The binder covers a largely hydrophobic surface on the helices of a DUF3077 domain-containing protein from Pseudomonas solani. Leucines, isoleucines and aromatic rings line this surface, with charged residues among them.

Target sequence: MNAKVKFQPRLAGESIKTVEGGGTSFHYSGDVDKEQFLFSVTPGVEMRDALNTIYLLLTMIEEPLHDAGMGEPLQDNEAWRVKFVFDAAQAGILSLIGALDEEAREAGQTVISMV

Starting design, a 92-residue minibinder: SEEIEELKALLDYLKAVVKVLAILLDGKGNAEEEAKKVIEDYIDNLIKRYPAKIKAEFARKMKDFARIVLGDEEFVDTLEKKLEELEKEAKK

A model of the two together, with the target as the first chain:
Amino acid sequence: MNAKVKFQPRLAGESIKTVEGGGTSFHYSGDVDKEQFLFSVTPGVEMRDALNTIYLLLTMIEEPLHDAGMGEPLQDNEAWRVKFVFDAAQAGILSLIGALDEEAREAGQTVISMV
Amino acid sequence: SEEIEELKALLDYLKAVVKVLAILLDGKGNAEEEAKKVIEDYIDNLIKRYPAKIKAEFARKMKDFARIVLGDEEFVDTLEKKLEELEKEAKK
């Protein structure tokens, strides 16, 4: 009998927090050969708080990106800021997805699937 | 311009992911069904609005995400079929 793990739709009240993992660091330092990043998602941030922050980051880049799509080139500083905010938002999301992936694997080890 | 279209698709993807996670975190009655609708709407919009390469890339990202957060084998199979068709289109 294959146990099938299903992500629980009822995450309300769960203690899901950011984690360190693949893609949770961003912004290369000056040493490209070492692939070092200056920033990373701090582990242990509550998911609801992280989602609120990520949402705000995404709203900050909507207008610059819309303007670029209408043929207005991004200025040097604006392009750099848009990339930085994208990288930060993506790292935050990957941290939360990693946390959910780990929880799903642990649940699969302890749940006999009727679903 | 292709770079800008890819960034637009990435923004749409990240916004859809945030919305799905918020729905599942709230955990209300039809949360799973609502999350699936968000994912399906994203895929449908992606198919209608973006070039084949971008469609294939972000459909794969969304399929991988759906597998992690929902685990619904039937739903994921539906997304995989769409991905296979998009990958075939992208290689033409």

Binder helix 1 makes most of the starting contacts. Its Leu7, Leu10, Leu11 and Leu14 gather around target Phe86, while its Leu21 and Leu25 reach target Met47. From binder helix 3, Phe65 and Ile68 meet target Ile97.

Nothing here is assayed: all structures and outcomes come from computation. Each mutant is made from the best design so far and compared with it.

## Mutant 1: position 52

With p.Ala52Pro, computed binding is essentially unchanged. Neither alanine nor proline keeps a contact with the target from this helix 3 position. Proline often disturbs helices, but it appears tolerated here. The starting design stays.

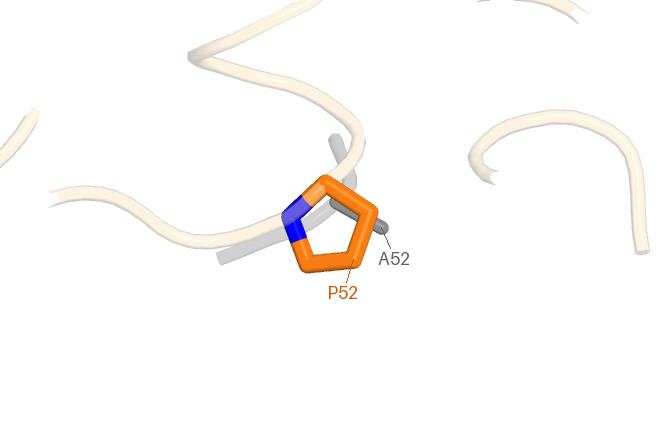
p.Ala52Pro, with the old side chain gray and the new one orange; target residues, blue in close-ups, are too distant to appear. Each close-up shows one of several predicted models, with close polar atoms joined by dashes; only those that persist from model to model count as bonds in the text.

## Mutant 2: positions 21 and 25

Computed binding falls sharply for p.Leu21Lys/p.Leu25Phe, and the pair is discarded. Binder Leu21 originally rests against target Met47 and Leu51, and binder Leu25 against target Leu11, Met47 and Arg48. The mutant cannot be placed reliably on the target. A charged lysine in this hydrophobic patch is a plausible cause, although the two substitutions are not separated.

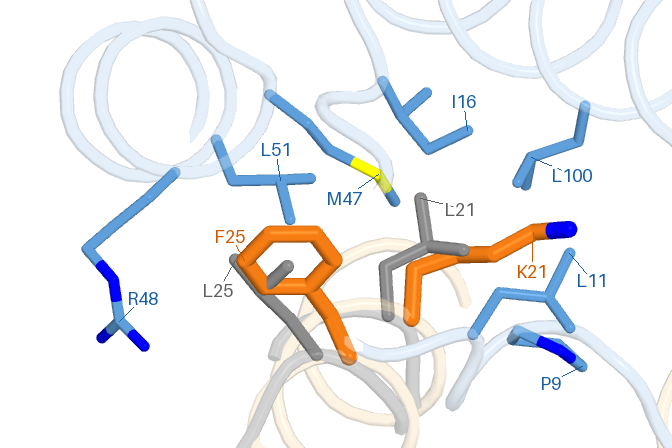
p.Leu21Lys/p.Leu25Phe near target Leu11, Met47, Arg48 and Leu51.

## Mutant 3: positions 15 and 24

The pair p.Lys15Asn/p.Leu24Phe sends computed binding far down and is not kept. Asparagine lacks the charge behind the salt bridge from binder Lys15 to target Glu62, and phenylalanine adds bulk where binder Leu24 meets target Phe7. Either could matter, but the modelled complex is too uncertain to tell.

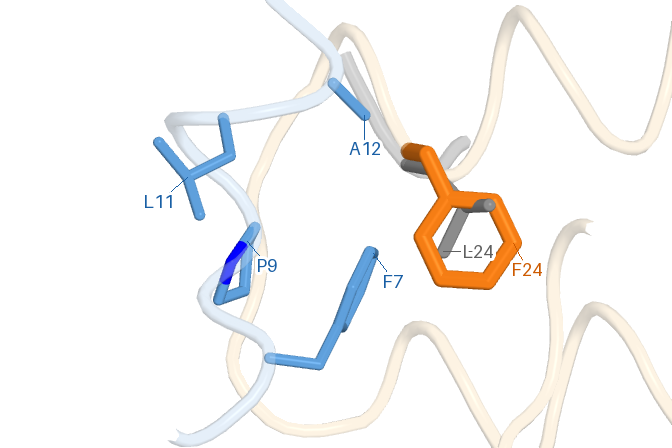
p.Leu24Phe beside target Phe7, Pro9, Leu11 and Ala12.

## Mutant 4: positions 8 and 24

For p.Lys8Phe/p.Leu24Gln, computed binding stays about level. Binder Phe8 keeps the lysine's contact with target Leu65 and adds His66 and Gly69. Binder residue 24 moves from target Phe7 to target Leu11, and binder Ile4 loses target Ala68. Gains and losses may cancel, and neither substitution is carried forward.

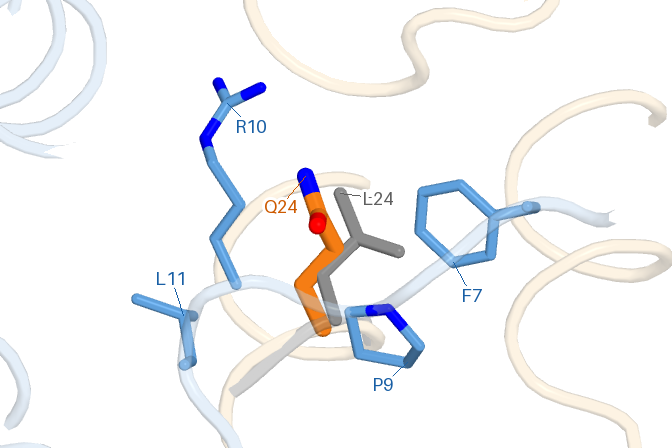
p.Leu24Gln with target Phe7, Pro9, Arg10 and Leu11.

## Mutant 5: positions 14 and 25

A large drop in computed binding follows p.Leu14Ala/p.Leu25Ile, so the starting design remains. Binder Leu14 spans target Leu58, Phe86 and Ile93, a space alanine is probably too small to fill. Isoleucine also changes the branching at position 25, next to target Met47 and Arg48. No dependable arrangement emerges to show which matters more.

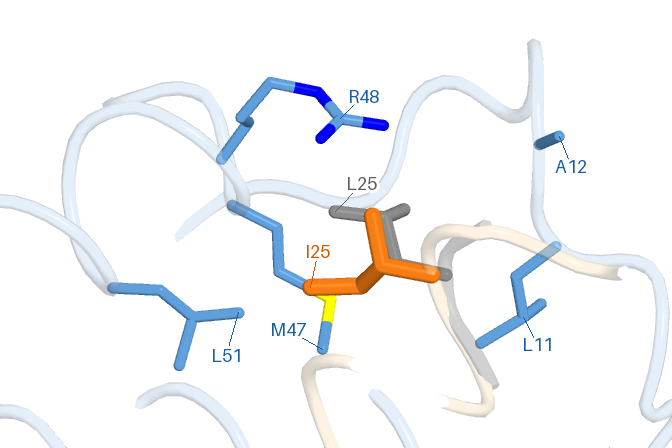
p.Leu25Ile laid onto the earlier design's pose, near target Leu11, Met47, Arg48 and Leu51.

## Mutant 6: position 65

On its own, p.Phe65Tyr takes computed binding steeply down and is rejected. Binder Phe65 lies against target Ile97, whereas the tyrosine mutant has no reliable placement. The only addition is a hydroxyl, which suggests that this site lacks either the room or a hydrogen-bond partner for it.

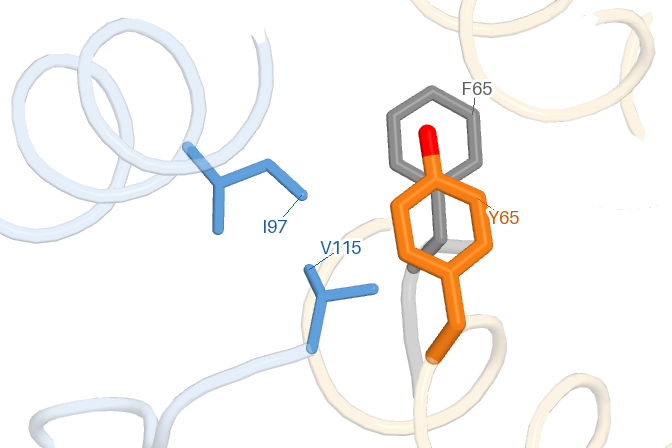
p.Phe65Tyr near target Ile97 and Val115.

## Mutant 7: positions 10 and 17

Computed binding goes down with p.Leu10Val/p.Val17Ile, and both substitutions are dropped. Beforehand, binder Leu10 contacts target Phe86 and binder Val17 contacts target Ile93; afterwards, the docking is uncertain. Both positions stay hydrophobic, so the cost may lie in shape, with one side chain shortened and the other lengthened.

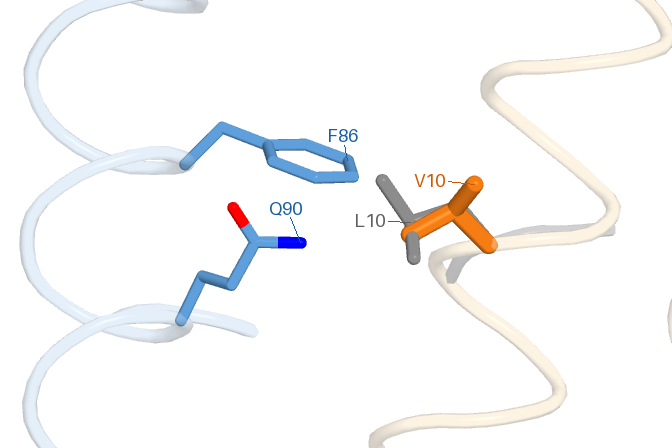
p.Leu10Val beside target Phe86 and Gln90.

## Mutant 8: positions 11 and 15

With p.Leu11Thr/p.Lys15Phe, computed binding goes up, making this the best design so far. Binder Leu11 touches target Leu58, Ile61, Glu62, Leu65 and Phe86, of which the smaller threonine retains Leu65. At position 15, the salt bridge to target Glu62 gives way to a ring lying against target Tyr55, Leu58, Thr59 and Glu62. Elsewhere, binder Leu14 gains target Gln90 and binder Leu21 loses target Met47.

The broad aromatic contact plausibly outweighs the lost salt bridge, but the gain belongs to the pair, and neither substitution can be credited alone.

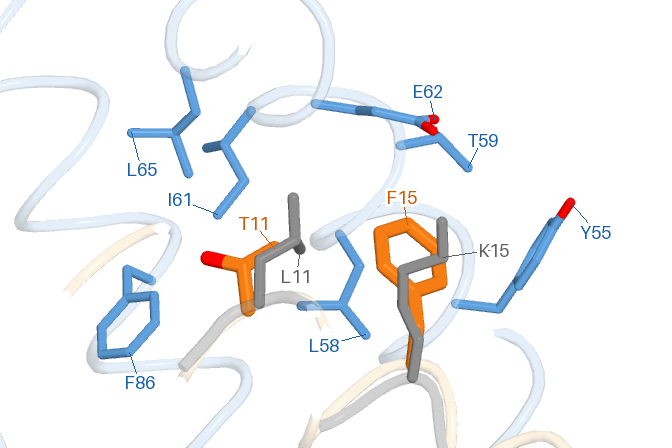
p.Leu11Thr/p.Lys15Phe among target Tyr55, Leu58, Thr59, Glu62 and Leu65.

## Mutant 9: position 13

The substitution p.Tyr13Phe lowers computed binding and is not adopted. Tyr13, in binder helix 1, only grazes target Ile97, and phenylalanine holds no lasting contact. The hydroxyl appears useful, though so faint a contact does little to explain why.

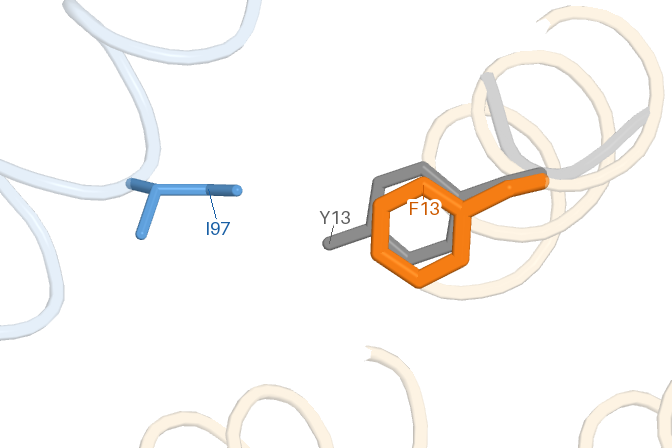
p.Tyr13Phe near target Ile97.

## Mutant 10: positions 21 and 65

For p.Leu21Pro/p.Phe65Trp, computed binding plunges, and the pair is set aside. In the best design so far, binder Leu21 meets target Leu51 and Leu100, and binder Phe65 meets target Ile97. The mutant yields no trustworthy complex. Proline may distort helix 1, and tryptophan may be too large for its site.

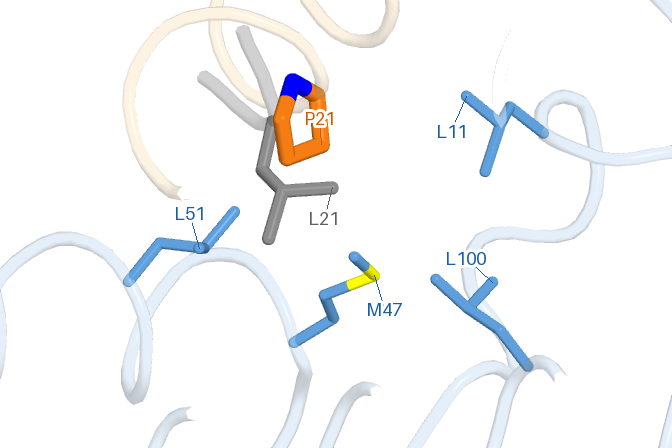
p.Leu21Pro with target Leu11, Met47, Leu51 and Leu100.

## Mutant 11: positions 68 and 70

Computed binding declines with p.Ile68Asp/p.Leu70Met, which is not retained. Binder Ile68 sits against target Leu100 and Asp101, and binder Leu70 brushes target Phe7 and Gln8. Neither replacement holds a contact. The binder shifts, its Leu14 losing target Gln90 and its Leu24 losing target Leu11. Aspartate may be repelled by Asp101 and is a poor partner for leucine, although the methionine could also contribute.

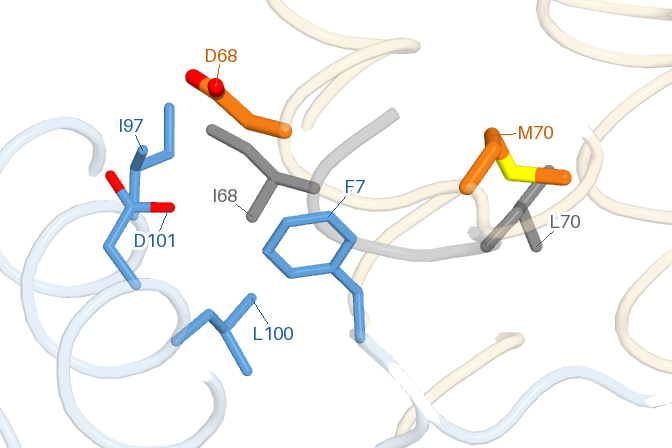
p.Ile68Asp/p.Leu70Met near target Phe7, Ile97, Leu100 and Asp101.

## Mutant 12: position 68

The substitution p.Ile68Leu raises computed binding and is carried forward. Leucine keeps the contact with target Leu100 but not Asp101, while binder Val18 picks up target Ile54. The side chain has the same size and remains hydrophobic, so its different branching, or leucine's greater preference for helices, may improve the fit.

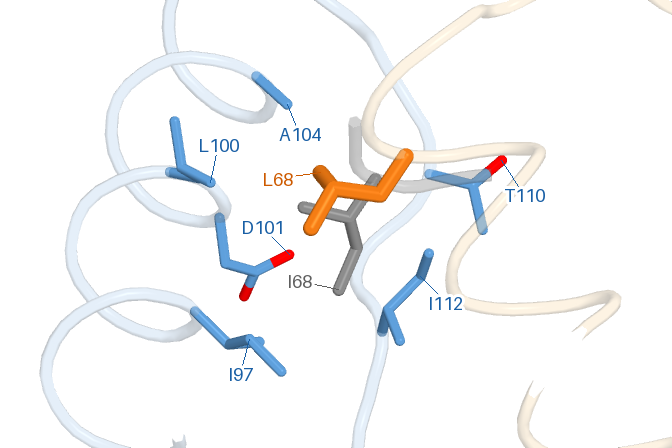
p.Ile68Leu beside target Ile97, Leu100, Asp101 and Ala104.

## Mutant 13: positions 58 and 92

Computed binding rises with p.Phe58Asn/p.Lys92Gln, and both substitutions join the best design so far. Binder position 58 is in helix 3, and position 92 ends the chain. Neither engages the target consistently before or after, so the contacts do not explain the gain.

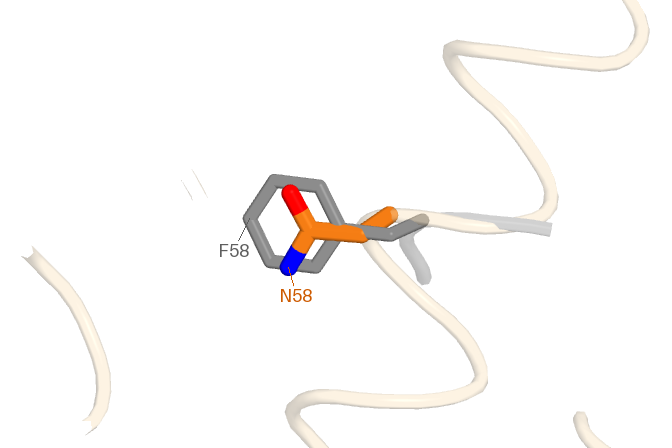
p.Phe58Asn, with no target residue near enough to draw.

## Mutant 14: positions 26 and 52

The pair p.Asp26Ala/p.Ala52Pro leaves computed binding about where it is and is not kept. Alanine removes the salt bridge from binder Asp26, in helix 1, to target Arg48, while position 52 still makes no stable contact. Since p.Ala52Pro alone is neutral in the starting design, this bridge probably contributes little.

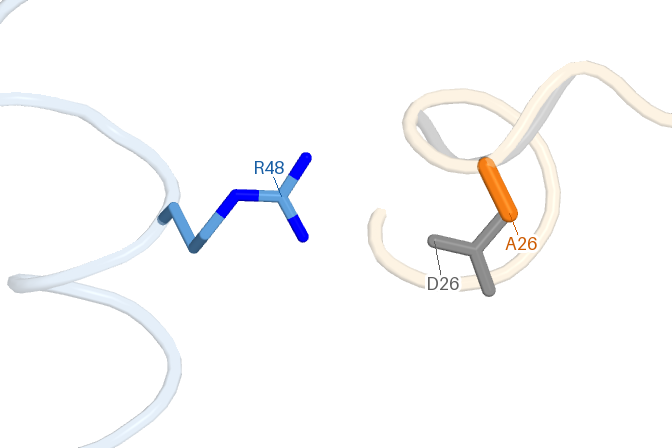
p.Asp26Ala next to target Arg48.

## Mutant 15: positions 25 and 28

With p.Leu25Phe/p.Lys28Glu, computed binding holds roughly steady, and the best design so far stands. Of the leucine's target partners, Leu11, Met47 and Arg48, phenylalanine keeps only Met47. The binder shifts and its Asp26 loses the bridge to target Arg48. Binder loop position 28 has no persistent contact in either form. This tolerance of Phe25 points to Lys21 as the likelier problem in mutant 2.

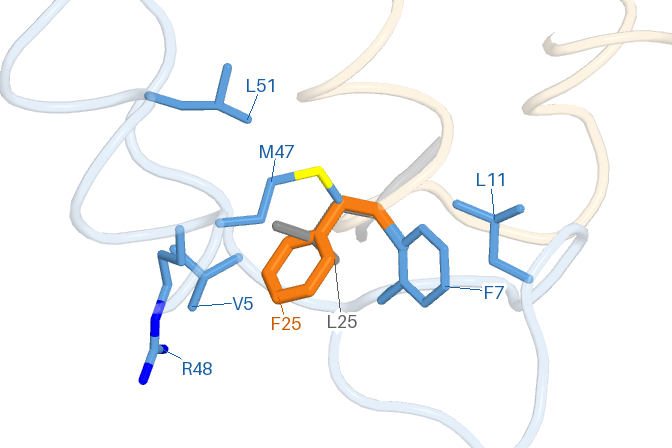
p.Leu25Phe among target Leu11, Met47, Arg48 and Leu51.

## Mutant 16: positions 21 and 25

Computed binding goes far down for p.Leu21Val/p.Leu25His, and the pair is discarded. Binder Val21 keeps target Leu51 and adds Met47 and Leu100. Binder His25 keeps target Met47 but trades Leu11 and Arg48 for Ile16, and binder Leu68 loses target Leu100. Reaching new neighbours need not mean fitting better: valine may fill the site poorly, or polar histidine may not suit the hydrophobic patch.

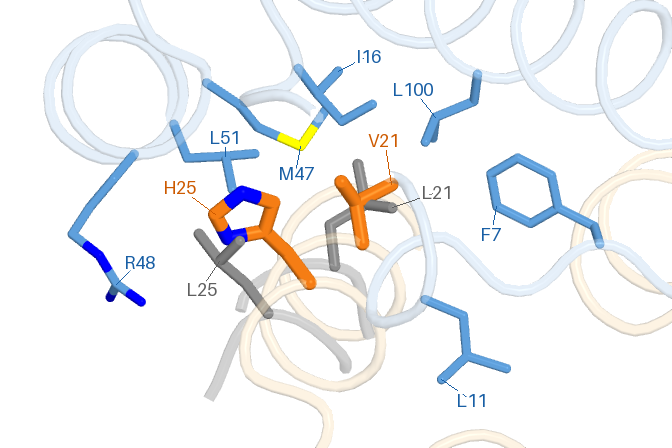
p.Leu21Val/p.Leu25His near target Leu11, Ile16, Met47, Leu51 and Leu100.

## The overall best design

Mutant 13 is the overall best, carrying p.Leu11Thr/p.Lys15Phe/p.Phe58Asn/p.Ile68Leu/p.Lys92Gln. Its computed binding is far above that of the starting design, and its interface is predicted with confidence.

Final sequence: SEEIEELKALTDYLFAVVKVLAILLDGKGNAEEEAKKVIEDYIDNLIKRYPAKIKAENARKMKDFARLVLGDEEFVDTLEKKLEELEKEAKQ

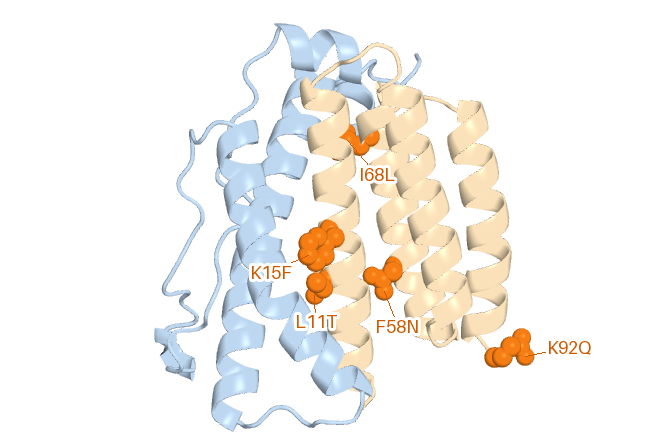
The final complex, with the target pale blue, the binder pale orange and side chains that differ from the start as orange spheres.

## What this target wants

The predictions favor a long hydrophobic face on binder helix 1. It places Leu7, Leu10 and Leu14 around target Phe86, Val17 on target Ile93, Val18 and Leu21 on target Leu51, and Leu25 by target Met47. Binder Phe15 beside target Tyr55, paired with the smaller Thr11, is preferred to the original lysine and leucine. On binder helix 3, the predictions favor phenylalanine over tyrosine at 65, against target Ile97, and leucine over isoleucine at 68, against target Leu100. They also favor binder Tyr13 and the Asn58/Gln92 pair, for reasons the contacts leave open.

The salt bridges to target Glu62 and Arg48 appear dispensable, and binder positions 8, 24 and 25 accept some variation. Changes to avoid, on evidence from paired substitutions only, are lysine, proline or valine at 21, alanine at 14, aspartate at 68, and the combinations p.Leu10Val/p.Val17Ile and p.Lys15Asn/p.Leu24Phe.